FtcR is a flagellar transcriptional regulator from bacteria of the order Hyphomicrobiales. The site considered here spans helices and neighbouring loops, and mixes charged side chains with prolines and valines.

The target sequence, possibly a single domain of the protein: REGSEPEIDGEPLPLPRRERRILEYLASNRGRRVTKTQVFNAIYGIFDEEVEENVVESHISKLRKKLREKLGHDPIDSKRFLGYRLVF

The starting design, a 64-residue minibinder with two helices: SSEELREEIEFSTDNAIDFLEEAIRLAKSGDNEERVRSALRAAAVDIETALEAEEELEREERSQ

Structure prediction before any mutation:
Amino acid sequence: REGSEPEIDGEPLPLPRRERRILEYLASNRGRRVTKTQVFNAIYGIFDEEVEENVVESHISKLRKKLREKLGHDPIDSKRFLGYRLVF
Amino acid sequence: SSEELREEIEFSTDNAIDFLEEAIRLAKSGDNEERVRSALRAAAVDIETALEAEEELEREERSQ
């Protein structure tokens, strides 16, 4: 049965480190919505003030595409102004 | 884990190339300054990630 697969276990889903860390962050907060700012702070850190929160959207877009191709559906639910949540 | 680091270098570099190509297409279209900047910054993050992985690989191969 096809379902969401929040990859943590070495499943063959080759992801760049940034996208994998985003997925891991969403999986660790499964069922809970996290904001763009929370993802930004958790994954991108403080070493570059020029990195904008819009970069989060760019990497999440790539992540969604890869997950959709692998799973047949997009497991990341997003709500404007409320953030992102891994469903399942 | 050295193999995992080599794969990471490849994956992050490929992602950066995609963002750079996107930045070129947006720049050619005009009136996309914000989107060009965002693509370039996303590419920069992936390049830095690849460099971090390379440093980890170098350290791992020198350590036991």
């Amino acid at each position: 049965r096809e379902g969401s697969e929040p990859e943590i276990d070495g499943e063959p889903l080759p992801l760049p480190r940034r996208e994998r860390r985003i997925l891991e962050y969403l999986a660790s907060n499964r069922g809970r919505r996290v904001t763009k700012t929370q993802v930004f702070n958790a994954i991108y850190g403080i070493f570059d003030e020029e990195v904008e929160e819009n970069v989060v959207e760019s990497h999440i877009s790539k992540l969604r595409k890869k997950l959709r191709e692998k799973l047949g559906h997009d497991p990341i639910d997003s709500k404007r102004f409320l953030g992102y949540r891994l469903v399942f | 884990s050295s193999e995992e680091l080599r794969e990471e270098i490849e994956f992050s570099t490929d992602n950066a190339i995609d963002f750079l190509e996107e930045a070129i297409r947006l720049a050619k279209s005009g009136d996309n300054e914000e989107r060009v900047r965002s693509a370039l910054r996303a590419a920069a993050v992936d390049i830095e990630t690849a460099l971090e992985a390379e440093e980890e690989l170098e350290r791992e191969e020198r350590s036991q």

Every structure and change in binding described here was computed rather than measured, so each is at best a plausible estimate.

Variant 1 combined F19V in the binder's first helix with E48I in its second. Neither old residue had assignable contacts, because the starting design could not be placed reliably on the target. The pair was predicted to diminish binding. Placement remained uncertain, leaving no structural explanation, and the starting design stayed the current lead.

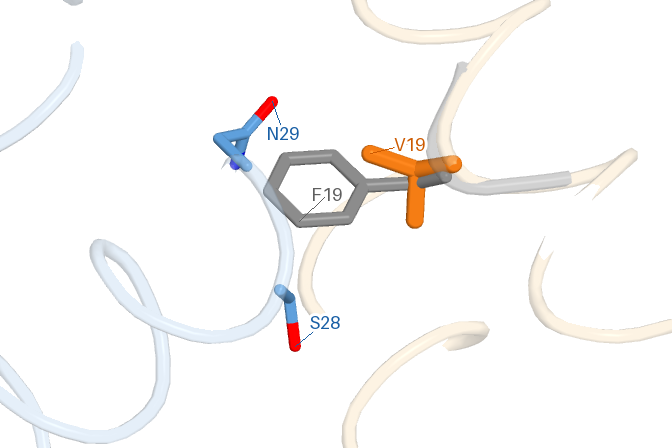
F19V near target Ser28 and Asn29, with the old binder laid onto the new pose; close-ups show the old side chain in gray, the new in orange and target residues in blue. The close-ups each come from a single predicted structure, whose polar contacts are dashed; the description keeps to bonds found in a majority of the models.

Variant 2 made L5A in helix 1 and A42L in helix 2, again at positions with no known partners. Predicted binding diminished, and there was no dependable pose to say why.

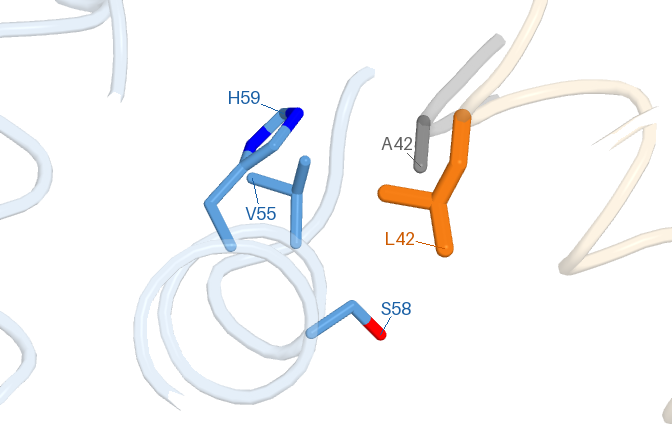
A42L with target Val55, Ser58 and His59.

Variant 3 put two aromatic rings on helix 2 of the still unplaced binder, through D46W and T49F. This too was predicted to diminish binding, and the complex was too uncertain to interpret.

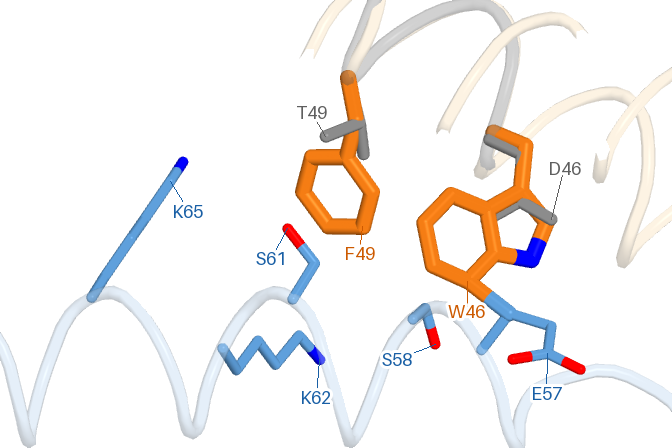
D46W and T49F near target Glu57, Ser58, Ser61, Lys62 and Lys65, with the old binder laid onto the new pose.

Variant 4 paired F11Y in helix 1 with T49D in helix 2, neither old residue having defined contacts. It was predicted to boost binding and became the current lead. A credible pose emerged: binder Tyr11 lay against target Pro14, Pro16 and Lys66, while binder Asp49 met target Arg17 and formed a salt bridge with target Arg18. Aromatic rings stack well on prolines and carboxylates complement arginines, so either mutation, or both, could have been responsible.

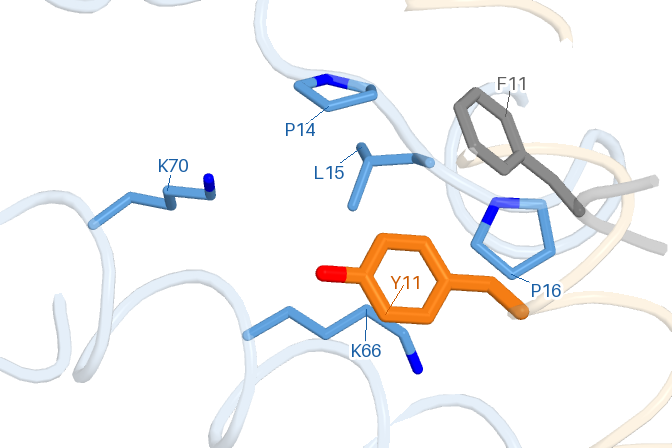
F11Y with target Pro14, Leu15, Pro16, Lys66 and Lys70.

Variant 5, R41K, replaced a helix 2 arginine that formed a salt bridge with target Glu50. Predicted binding was essentially unchanged, and arginine was retained. The lysine only grazed target Glu50 and Val51, suggesting that a nearby positive charge sufficed or that the bridge mattered little.

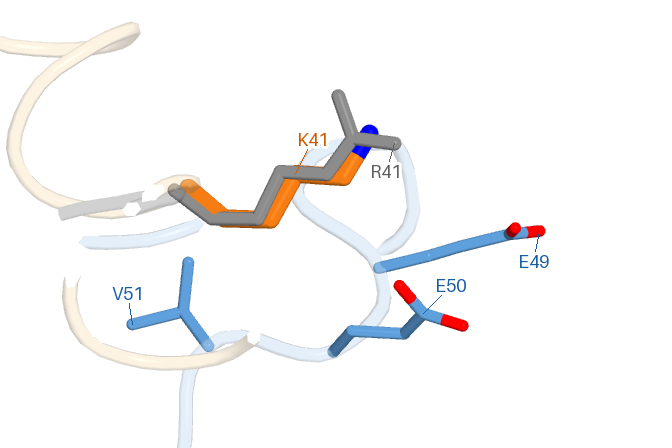
R41K with target Glu49, Glu50 and Val51.

Variant 6, E34K, reversed the charge of a helix 2 glutamate lying close to target Glu52. The reversal was predicted to boost binding and was carried forward. The lysine made only marginal contact with that glutamate, so the benefit probably came from relieving repulsion more than from forming a tight pair.

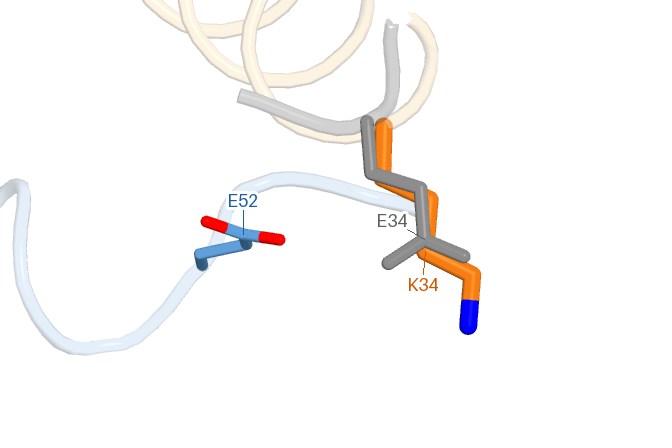
E34K with target Glu52.

Variant 7, E8D, shortened a helix 1 glutamate that rested against target Arg17 and formed salt bridges with it and target Arg20. The mutation was predicted to diminish binding and was dropped. Aspartate kept both bridges but lost the packing. Other contacts shifted too, with gains alongside losses such as binder Tyr11 against target Lys66. The shorter reach may have pulled the helix into a poorer fit.

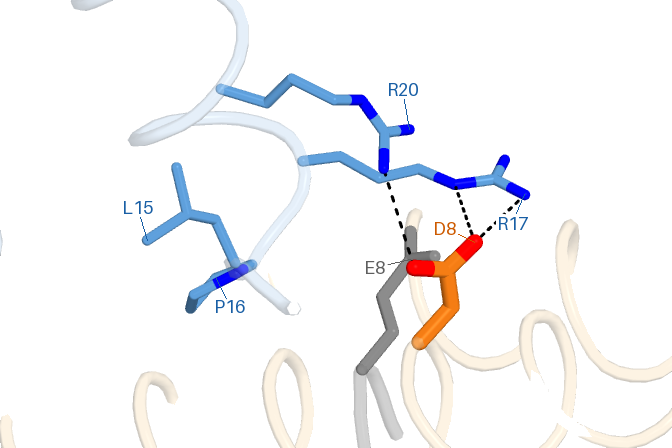
E8D with target Leu15, Pro16, Arg17 and Arg20.

Variant 8 carried Y11G and S12T in helix 1. The tyrosine had covered target Pro14, Pro16 and Lys66, while the serine just brushed target Pro16 and Arg17. Modelled binding held about level, so the current lead stood. Glycine gave up nearly all the ring's contacts, but binder Thr12 and Asn15 now settled against target Pro16, perhaps offsetting the loss.

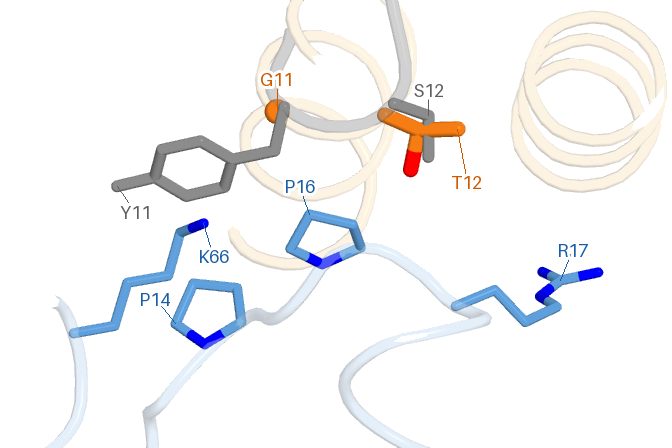
Y11G and S12T with target Pro14, Pro16, Arg17 and Lys66.

Variant 9, V45L, enlarged a helix 2 valine nestled among target Arg18, Tyr44 and Asp48. Predicted binding diminished, and valine stayed. Leucine kept the latter two contacts but lost the arginine, which suggests that the compact, beta-branched side chain fitted this spot better.

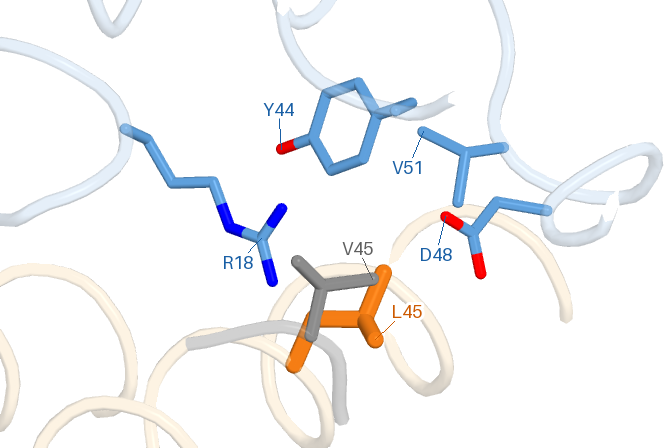
V45L with target Arg18, Tyr44, Asp48 and Val51.

Variant 10 removed two carboxylates through D18A and D46A. Binder Asp18, in helix 1, had formed a salt bridge with target Lys62, whereas binder Asp46, in helix 2, scarcely reached target Arg18 and His59. The pair was predicted to diminish binding greatly and was discarded. The binder no longer had a reliable position. The lost bridge was the likelier cause, although neither mutation was tested alone.

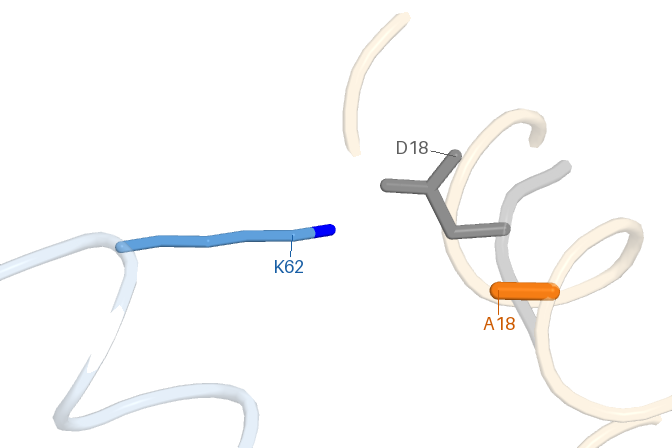
D18A with target Lys62.

Variant 11 introduced F19Y and E56Y. The helix 1 phenylalanine had lain across target Val55, Ser58 and His59, and the helix 2 glutamate had paired with target Arg17. Predicted binding diminished sharply, and neither mutation was kept. No trustworthy pose remained. Burying a hydroxyl, losing a salt bridge, or both might account for this.

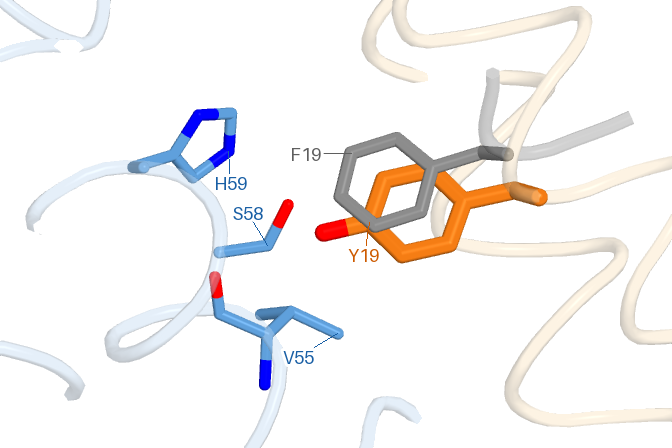
F19Y with target Val55, Ser58 and His59.

Variant 12, S38R, replaced a helix 2 serine that sat against target Glu52 and hydrogen-bonded to its backbone. Binding was predicted to stay much the same, so serine remained. Arginine instead contacted target Asn54 and Val55 and bridged to target Glu57, while several helix 1 contacts rearranged. One set of interactions had apparently been traded for another of similar worth.

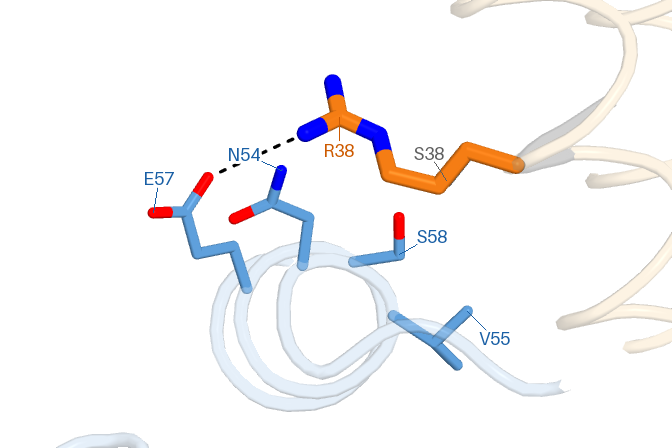
S38R with target Asn54, Val55, Glu57 and Ser58, the old binder laid onto the new pose.

Variant 13 joined S12Y to R41V. In the current lead both old residues made only light contact, the serine with target Pro16 and Arg17, the arginine with target Glu49, Glu50 and Val51. The combination was predicted to diminish binding severely and was set aside. With the pose now uncertain, one can only suppose that tyrosine was too bulky, or that the target's acidic loop had lost a useful countercharge.

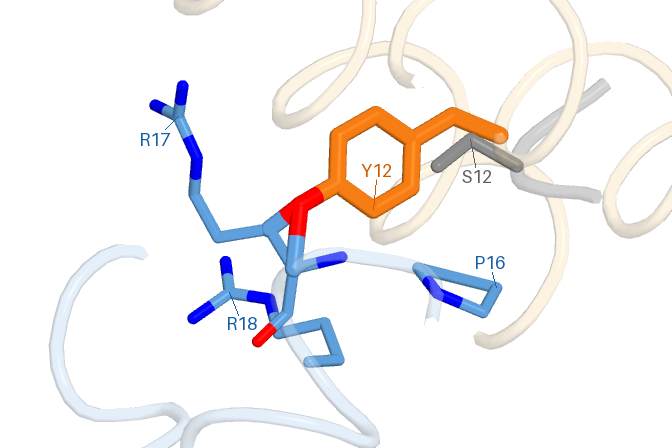
S12Y with target Pro16, Arg17 and Arg18.

Variant 14 made S12A and F19I, altering that same serine and the phenylalanine lying on target Val55, Ser58 and His59. Computed binding diminished steeply, leaving the current lead in place. The variant could not be positioned with confidence. Isoleucine may have been a poor substitute for a flat ring, though the alanine could share the blame.

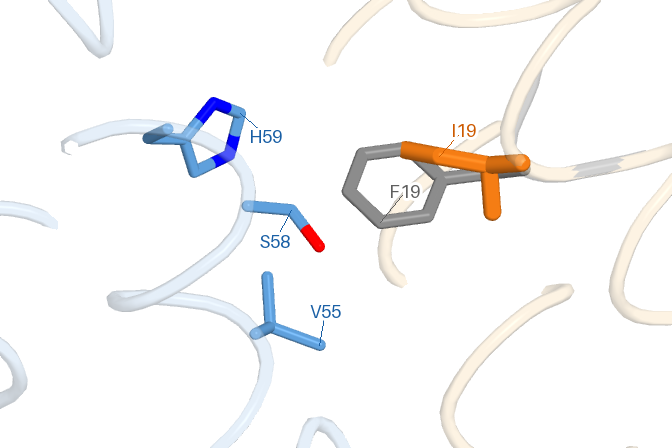
F19I with target Val55, Ser58 and His59, the variant laid onto the earlier design's pose.

Variant 15 was S12T alone, adding a methyl group to the serine that skimmed target Pro16 and Arg17. It was predicted to boost binding and became the current lead. Threonine touched the same residues just as lightly, so contacts did not explain the gain. The result did suggest that S12T had masked a cost of Y11G in variant 8.

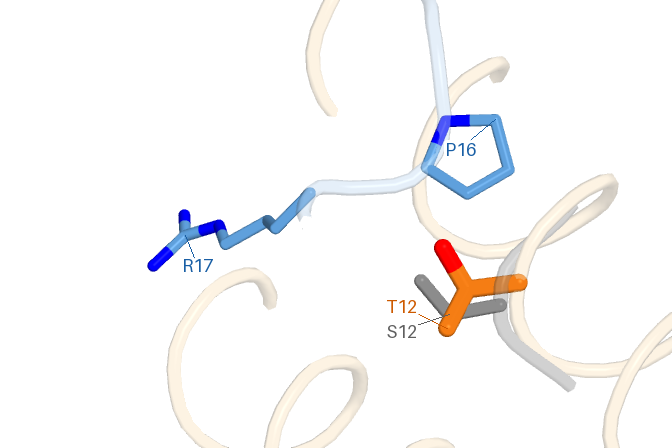
S12T with target Pro16 and Arg17.

Variant 16 combined E8I with D46E. Binder Glu8 had bridged to target Arg17 and Arg20, and binder Asp46 had lain at the fringe of target Arg18 and His59. Together the mutations were predicted to boost binding, and both were adopted. Isoleucine packed against target Pro14, while the new glutamate remained peripheral. Target Arg17 gained a salt bridge with binder Asp49 and lost one with binder Glu56. Since E8D had kept its bridges yet fared worse, packing may matter more than charge at binder position 8, although the effect of E8I was never isolated.

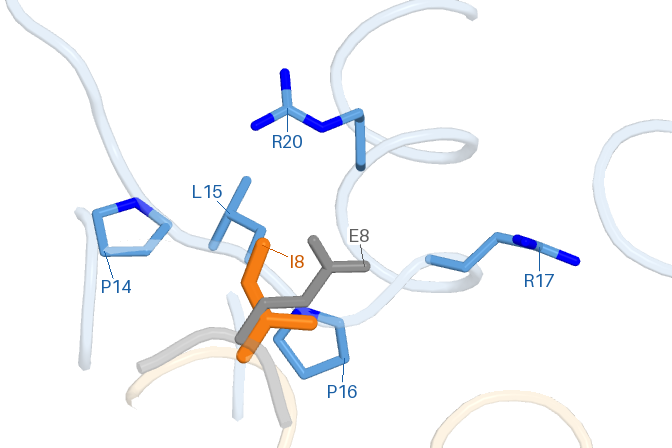
E8I with target Pro14, Leu15, Pro16, Arg17 and Arg20.

Variant 17 repeated R41K in the current lead, where the arginine again paired with target Glu50. No appreciable change in binding was predicted, and arginine was kept. Lysine made only glancing contact with target Phe47, Glu50 and Val51, again implying that this particular bridge was dispensable.

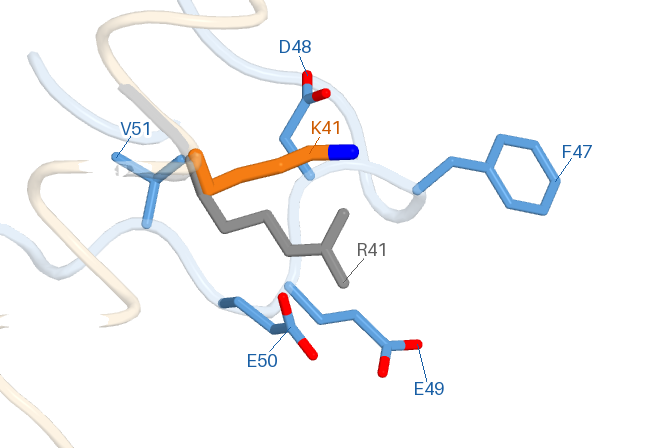
R41K with target Phe47, Asp48, Glu49, Glu50 and Val51.

The best design overall was variant 16, carrying E8I, F11Y, S12T, E34K, D46E and T49D. Together these were predicted to boost binding greatly over the start, with a confidently modelled interface.

Its sequence: SSEELREIIEYTTDNAIDFLEEAIRLAKSGDNEKRVRSALRAAAVEIEDALEAEEELEREERSQ

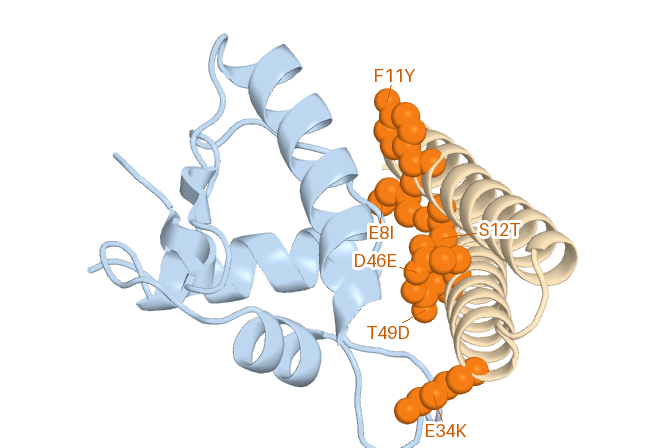
The whole final complex, with the target in pale blue, the binder in pale orange and side chains that differ from the start as orange spheres.

For this target, the predictions favored nonpolar packing flanked by complementary charges. On binder helix 1, that meant Ile8 and an aromatic Tyr11 against the target's proline-containing loop, a small threonine at position 12, and Phe19 across target Val55, Ser58 and His59. Binder Asn15 hydrogen-bonded to target Glu19 and Lys62, and binder Asp18 paired with that same lysine. On helix 2, they favored a compact Val45 against target Arg18 and Tyr44, with the binder's acidic Asp49 and Glu52 facing the basic patch of target Arg17 and Arg18. The binder's basic Lys34, Arg37 and Arg41 answered target Glu52 and Glu50, and there was room for lysine at binder position 41 or arginine at 38.

The predictions disfavored an acid at binder position 34, aspartate at 8 and leucine at 45. Replacing binder Phe19 or Asp18, or putting a large ring at position 12, also looked risky, although those warnings rested only on paired mutations.